The binder in this study, a nanobody, covered a mostly helical surface of a VRR-NUC domain-containing protein, where a helix near the start of the chain and the helix at its end lay beside a few loop residues. Every structure and every effect on binding described here came from computer prediction rather than a laboratory test.

Target sequence: MAAEKKFENEIKKFLSDLPHTWFFKYWAGPYSKSGIPDIIACVDGHFVGIEVKAPNGKPSELQKRNVRLIQECRGLGYILYPKDFEQFKKDMWELLNG

Starting nanobody: QVQLQESGGGLVQAGGSLRLSCAASGSISSRNPMGWYRQAPGKEREFVAAIFGSGRTVYADSVKGRFTISRDNAKNTVYLQMNSLKPEDTAVYYCAVARSRRGGSSYWGQGTQVTVSS

This is the structural model for those sequences.
Amino acid sequence: MAAEKKFENEIKKFLSDLPHTWFFKYWAGPYSKSGIPDIIACVDGHFVGIEVKAPNGKPSELQKRNVRLIQECRGLGYILYPKDFEQFKKDMWELLNG
Amino acid sequence: QVQLQESGGGLVQAGGSLRLSCAASGSISSRNPMGWYRQAPGKEREFVAAIFGSGRTVYADSVKGRFTISRDNAKNTVYLQMNSLKPEDTAVYYCAVARSRRGGSSYWGQGTQVTVSS
């Protein structure tokens, strides 16, 4: 969907701006685990998994489960809509500001 | 080491404006995000605004639309333009730099007082 891809690109551009940050777009193959977040990042030593959604997008149960499991492992798991981007930026600032 | 020097605070009437400056010196990169926090007496320090290396910004809801953060990379200086000031904006404003884990030091300025009278 064009809106979701546009938002994903915005997130990647933002992450490219951050110091101490490494990330990649996760592309599922035929043998991949299902429901893995779209973007995987390490931000100042913290694991960040981001499931990207257009405003009307709905996450699958597997996507929700994976995000929750990341959170339970003390990582930062997101199902991220455009309306959440401001808070996401605040969260990244807090990780980097320590 | 990084040193941060805030300036521009003062006393202003409600509805007025102030512009805060924070000059950074030492080992700092234009890629390091910079931002502002504030703390009123008896309250916890709260986030105000931050600016990232590309110029992308984020604001607390309470100041969005009234405050503008900007950055001059050539001077390693961040600014906070504060318009339509309210008495509840009264606080000590602190400049911050997003620190590297290496080094371990907090990168905070000494603060500048902003007082908004009704």

Residues are numbered sequentially along each chain, not by an antibody scheme. In the starting model, the nanobody's Pro33, Tyr37, Phe47, Ala50, Phe52, Ala96 and Ala98 gathered around target Trp93. Of the three binding loops, CDR1 reached target Leu18 and Pro19, CDR2 lay across both helices, and CDR3 ran past target Leu96. Each variant was made by mutating the current lead, the best nanobody up to that point, which at first was the starting design.

## Variant 1: G35R/F52H

When G35R/F52H was introduced, the predicted verdict for binding was severe impairment, and the variant could not be placed reliably on the target. CDR1's Gly35 had only grazed target Trp93, while CDR2's Phe52 had nestled among target Phe14, Leu18 and Trp93. A bulky arginine or a polar histidine could each have disturbed this hydrophobic patch.

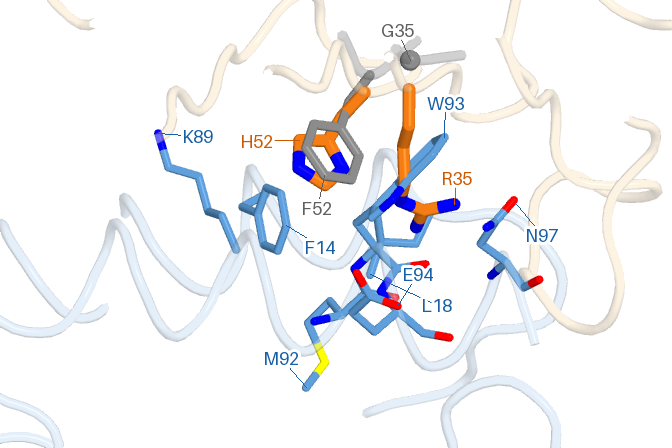
G35R/F52H overlaid on the lead's pose near target Phe14, Leu18 and Trp93, with old side chains gray, new ones orange and target residues blue. Only one of the repeated predictions is pictured each time, with dashes for its possible hydrogen bonds; the discussion ignores those that don't recur across predictions.

## Variant 2: F52I/R101P

Against the current lead, F52I/R101P was logged as far worse in predicted binding, with no dependable pose. Isoleucine kept binder position 52 hydrophobic but gave up the flat ring. Proline constrained CDR3 where Arg101 had merely brushed target Asp44. Either could have been responsible.

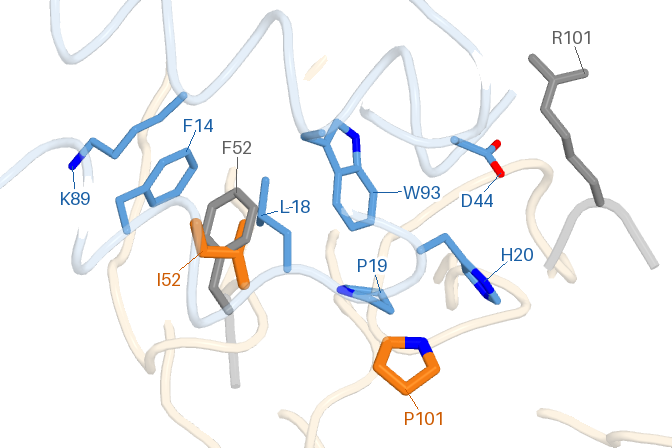
F52I/R101P overlaid on the lead's pose near target Phe14, Leu18, Asp44 and Trp93.

## Variant 3: A50M/R99Y

With A50M/R99Y, predicted binding came out far weaker than for the current lead, and the placement was uncertain. CDR2's small Ala50 had rested against target Trp93, perhaps leaving no room for methionine. CDR3's Arg99 had shared a backbone hydrogen bond with target Leu96; tyrosine could in principle make that bond, but lacked the charge and flexibility.

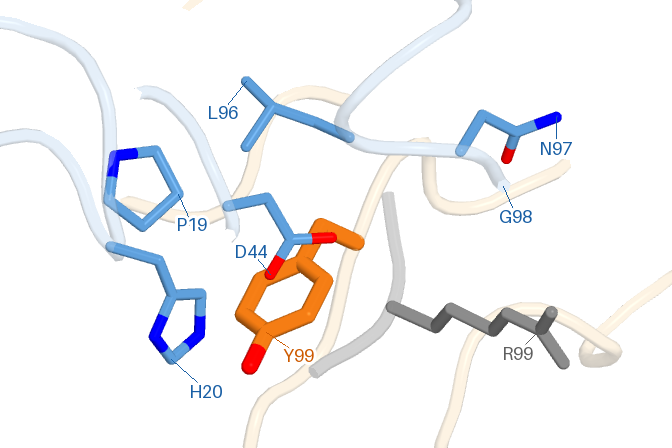
R99Y overlaid on the lead's pose near target His20, Asp44 and Leu96.

## Variant 4: V58T

When V58T was introduced, the modelled verdict was essentially no change. CDR2's Val58 had lain against target Glu86, Lys89 and Lys90. The similarly shaped threonine kept the lysine contacts and hydrogen-bonded to Glu86's side chain and backbone. Such bonds replace bonds to water, which may explain the lack of net gain. The starting design remained the lead.

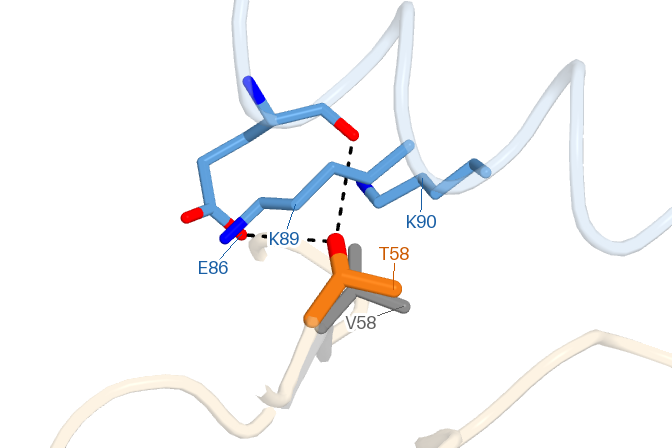
V58T beside target Glu86, Lys89 and Lys90.

## Variant 5: G35L/F52Y

G35L/F52Y registered as far worse than the current lead in predicted binding, and no trustworthy complex emerged. Leucine added bulk beside target Trp93, and tyrosine brought a hydroxyl toward the greasy patch at target Phe14 and Leu18. Crowding was plausible at either site.

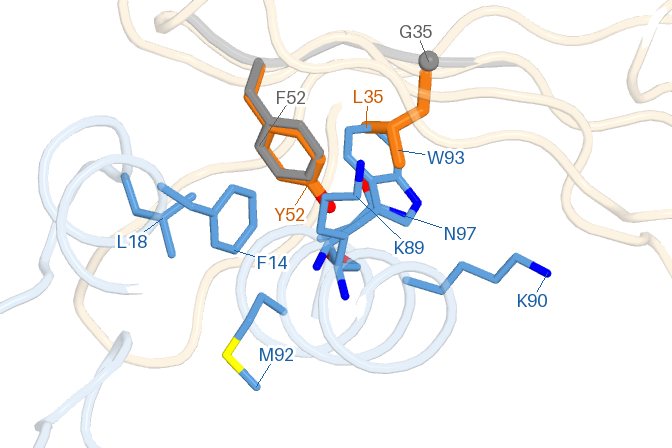
G35L/F52Y overlaid on the lead's pose near target Phe14, Leu18 and Trp93.

## Variant 6: V58T/R102P

With V58T/R102P, predicted binding came out stronger, and this variant became the current lead. The binder's Thr58 again hydrogen-bonded to target Glu86. In CDR3, Arg102 had lacked a steady partner, whereas Pro102 settled against target His20. Binder Tyr37 lost its hydrogen bond to target Asn97. Since V58T alone had been neutral, the gain pointed to proline, alone or with threonine, perhaps through its new contact and a stiffer loop.

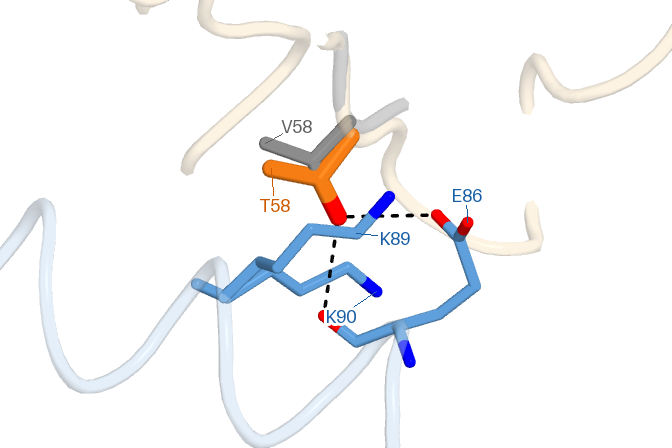
V58T with target Glu86, Lys89 and Lys90.

## Variant 7: R56F/T58F

When R56F/T58F was introduced, the predicted verdict was impairment. CDR2's Arg56 had formed a salt bridge with target Asp17; phenylalanine gave that up and spread over target Glu10, Lys13, Phe14, Phe85 and Lys89. Binder Phe58 touched target Glu86 and Lys90 but could not make threonine's hydrogen bonds. The added aromatic contact apparently did not repay the polar losses.

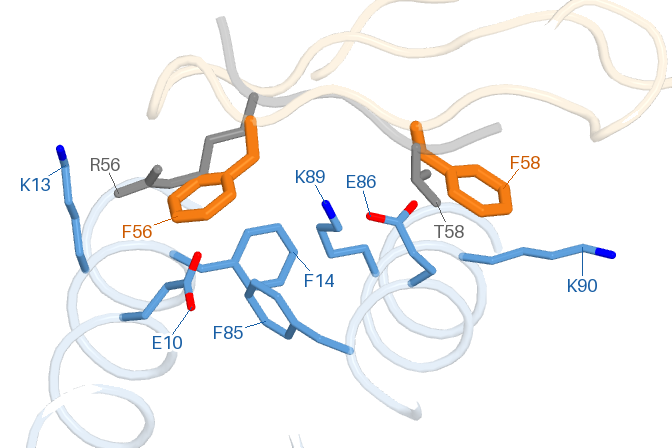
R56F/T58F among target Lys13, Phe14, Phe85, Glu86 and Lys90.

## Variant 8: T58R

Relative to the current lead, T58R was logged as far worse in predicted binding, with no reliable docking. Binder Thr58 had fitted between target Glu86, Lys89 and Lys90. Arginine might have paired with the glutamate, but its length and its charge beside the lysines probably counted against it.

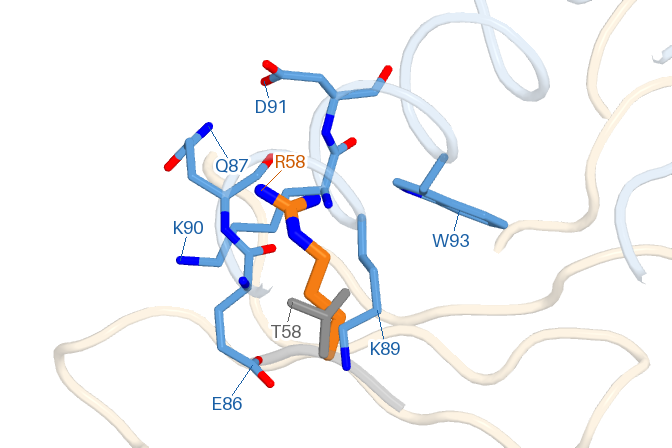
T58R overlaid on the lead's pose near target Glu86, Lys89 and Lys90.

## Variant 9: S54K/R99K

With S54K/R99K, modelled binding came out stronger, and both mutations passed into the current lead. CDR2's Lys54 leaned against the acidic target Asp17, replacing serine's hydrogen bond. In the previous lead, binder Arg99 had formed a salt bridge with target Asp44 and backbone hydrogen bonds with target His20 and Leu96. Lysine kept these and added nonpolar contact with Leu96. Neither mutation was tested alone, so the credit could not be divided.

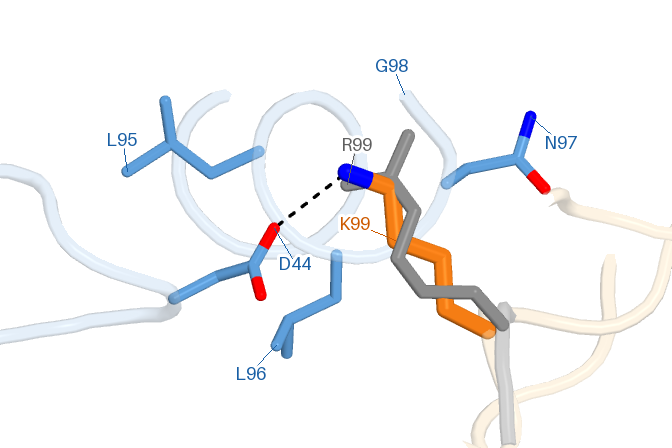
R99K beside target Asp44, Leu95 and Leu96.

## Variant 10: S29D

When S29D was introduced, the computed verdict was no real change, and the lead was kept. Neither serine nor aspartate at this CDR1 position made lasting contact with the target, so the new charge presumably faced water.

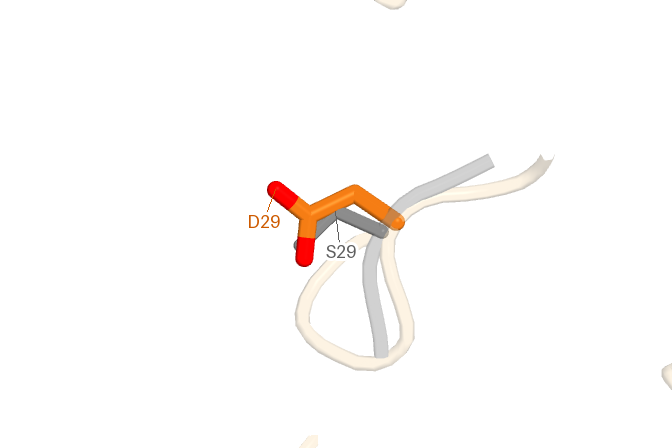
S29D, with no target residue close enough to be drawn.

## Variant 11: G35D/S106D

G35D/S106D registered as far worse than the current lead in predicted binding, and its position on the target was unresolved. CDR3's Ser106 had touched target Asn97 and hydrogen-bonded to its backbone. Aspartate there, or beside target Trp93 at binder position 35, may have been a costly charge to shield from water.

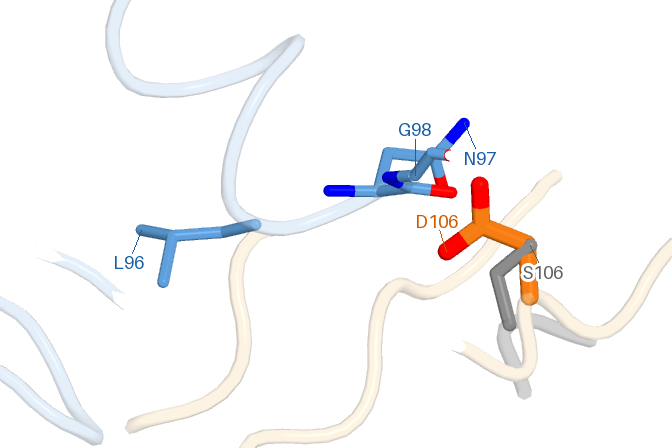
S106D overlaid on the lead's pose near target Leu96, Asn97 and Gly98.

## Variant 12: G35S/F52K

With G35S/F52K, predicted binding came out far weaker than for the current lead, without a credible pose. Serine was a modest addition beside target Trp93. Lysine, however, put a positive charge where binder Phe52 had contacted target Phe14, Leu18, Trp93 and Lys89, making it the likelier cause, though this was not isolated.

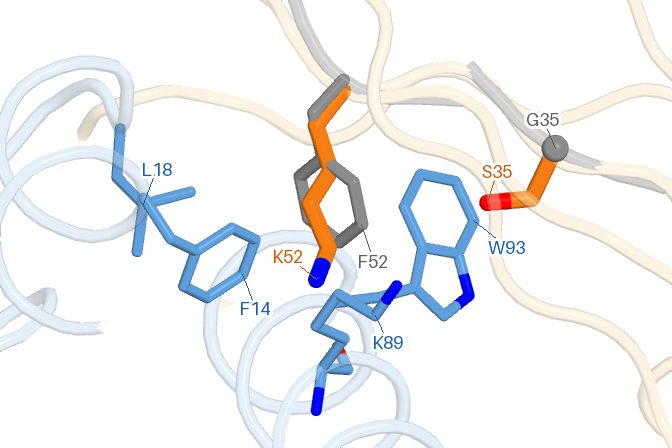
G35S/F52K overlaid on the lead's pose near target Phe14, Leu18, Lys89 and Trp93.

## Variant 13: T57P/K99Y

When T57P/K99Y was introduced, the predicted verdict was severe impairment. CDR2's Pro57 preserved threonine's backbone hydrogen bond to target Lys89. Binder Tyr99 kept the backbone bond to target Leu96 but lost lysine's links to target His20 and Asp44. The binder's Gly103 also let go of Asp44, and its framework Lys64 of target Glu86. The losses suggested that CDR3 needed its positive charge near Asp44, although proline may have contributed.

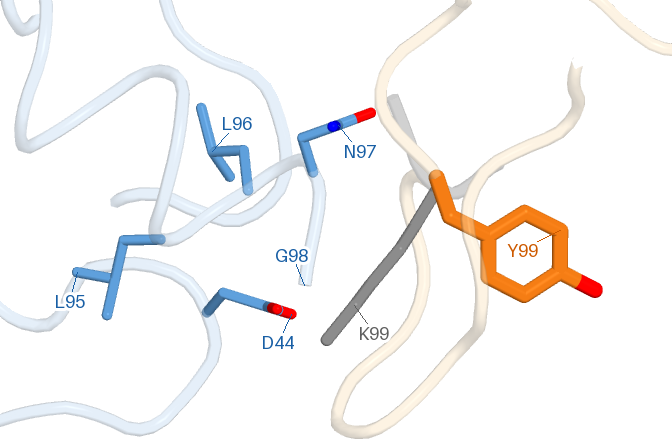
K99Y beside target Asp44, Leu95 and Leu96.

## Variant 14: F52L

Against the current lead, F52L was logged as far worse in predicted binding. Binder Leu52 still touched target Phe14 and Leu18 and picked up Asp17, but no longer reached Lys89 or Trp93. The binder's Arg31 and Thr58 also lost hydrogen bonds to the target backbone. This single mutation suggested that hydrophobicity was not enough: phenylalanine's ring seemed necessary to span both helices.

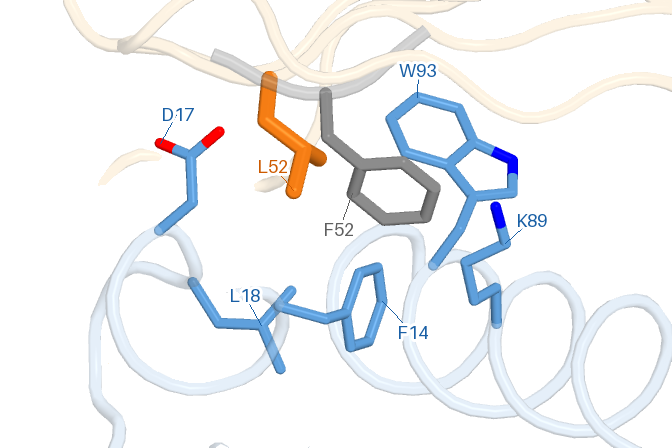
F52L among target Phe14, Asp17, Leu18, Lys89 and Trp93.

## Variant 15: Y59L/G103L

With Y59L/G103L, predicted binding came out weaker than for the current lead. CDR2's Tyr59 and CDR3's Gly103 had made backbone hydrogen bonds to target Glu86 and Asp44, respectively. Leu59 hardly reached the target and Leu103 had no steady contact, while binder Lys64 lost its salt bridge to Glu86. Side chains can govern backbone bonds by shaping a loop, which may have happened at either site.

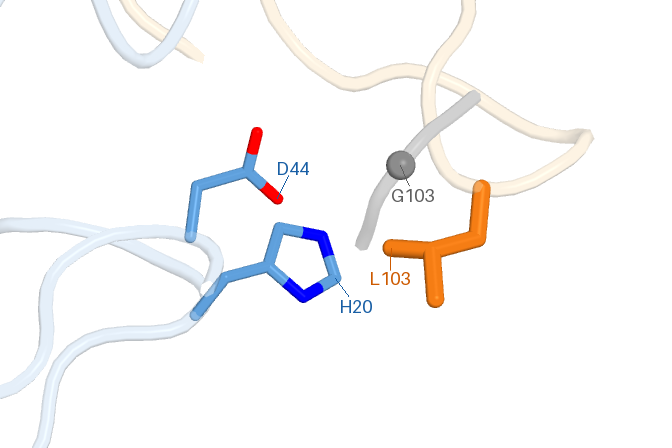
G103L near target His20 and Asp44, with the old binder overlaid on the new pose.

## Variant 16: R56E

When R56E was introduced, the modelled verdict was little or no change, so the lead stood. Binder Glu56 stayed against target Phe14, left Lys13, and traded arginine's salt bridge with target Asp17 for one with target Lys89. With partners of both signs nearby, the site apparently accepted either charge.

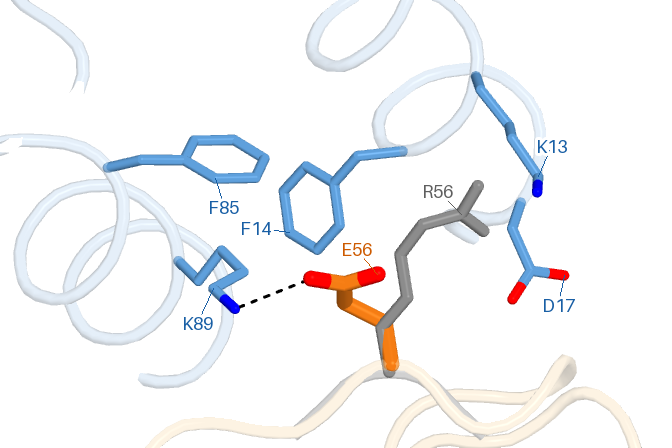
R56E among target Lys13, Phe14, Asp17 and Lys89.

## Variant 17: R56Y/S106L

R56Y/S106L registered as far worse than the current lead in predicted binding. Binder Tyr56 covered the same residues as phenylalanine had, again without a salt bridge. Binder Leu106 touched target Trp93 and Asn97 but lost serine's hydrogen bond. Binder Lys99 also lost its salt bridge to target Asp44 and its backbone bond to Leu96, hinting that leucine had displaced CDR3, though the mutations were not separated.

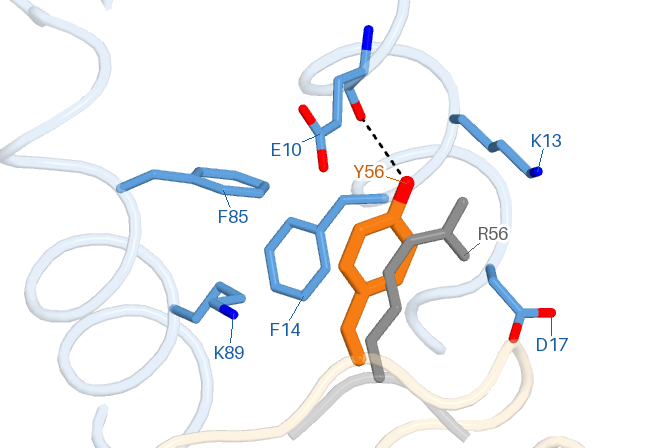
R56Y among target Glu10, Lys13, Phe14, Phe85 and Lys89.

## Variant 18: S106G

With S106G, predicted binding came out stronger, and this variant became the current lead. Serine's contacts with target Asn97 gave way to a backbone-to-backbone hydrogen bond from binder Gly106. Binder Lys99 gained closer contact with target Asp44 and a hydrogen bond to the backbone of target Leu95. Removing the side chain probably let CDR3 settle nearer the end of the helix.

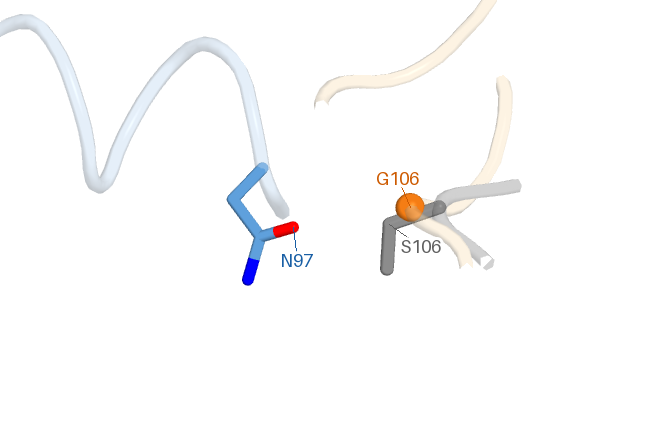
S106G beside target Asn97.

## Variant 19: G35Y/R101K

When G35Y/R101K was introduced, the predicted verdict was severe impairment, with no convincing placement. Lysine preserved the charge of binder Arg101, which had only skimmed target His20 and Asp44. Replacing binder Gly35 with a large ring beside target Trp93 was the more drastic change, and the more probable but unproven cause.

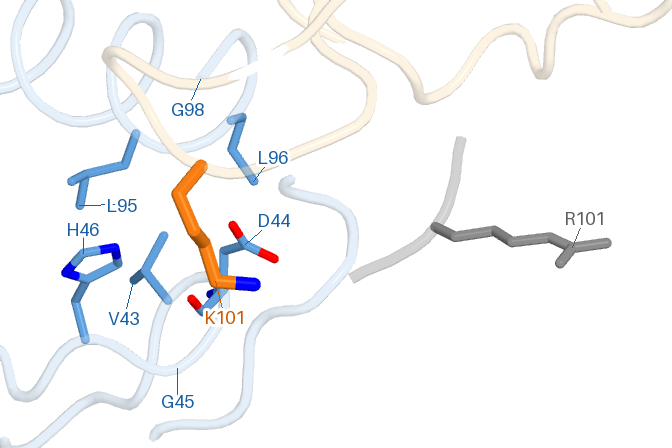
G35Y/R101K is represented by R101K, overlaid on the lead's pose near target Asp44, Leu95 and Leu96.

## What the target wanted from a binder

The best design overall was variant 18, carrying S54K/V58T/R99K/R102P/S106G. Its modelled interface was confident, and its predicted binding was far better than that of the starting nanobody.

Final nanobody: QVQLQESGGGLVQAGGSLRLSCAASGSISSRNPMGWYRQAPGKEREFVAAIFGKGRTTYADSVKGRFTISRDNAKNTVYLQMNSLKPEDTAVYYCAVAKSRPGGSGYWGQGTQVTVSS

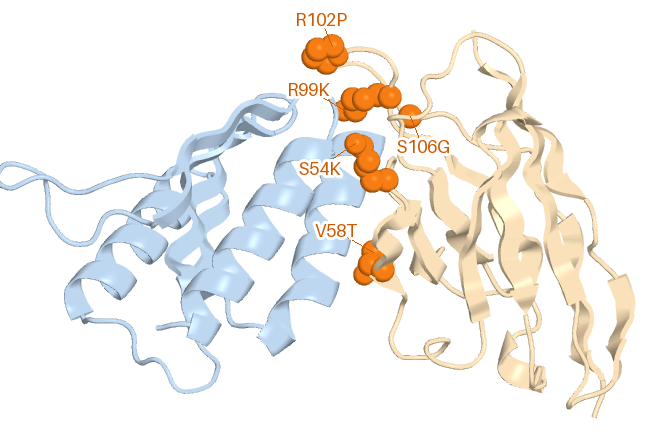
The final complex, with the target pale blue, the binder pale orange and side chains that differ from the start shown as orange spheres.

The predictions favored an undisturbed cradle for target Trp93, formed by the binder's Pro33, Tyr37, Phe47, Ala50, Phe52 and Ala96. Phenylalanine at binder position 52 linked that tryptophan to target Phe14 and Leu18, and even leucine was a poor substitute. Keeping Gly35 and Ala50 small looked prudent, although they were only ever changed alongside other residues.

Along CDR2, the models favored a compact valine or threonine at position 58, near target Glu86 and the lysines, and accepted either charge at 56. In CDR3 they favored a positive residue at 99 facing target Asp44, proline at 102 against target His20, and glycine at 106 beside target Asn97. Lysine at 54, next to target Asp17, arrived together with Lys99, and Tyr59 and Gly103 seemed worth keeping for their backbone bonds.

The changes to avoid, by these predictions, were replacing Phe52, putting arginine at 58 and, less certainly, introducing aromatic rings at 56, 58 or 99 or larger side chains at 103 or 106. Around the hydrophobic center, the models generally preferred charge pairing and close backbone approach to added bulk.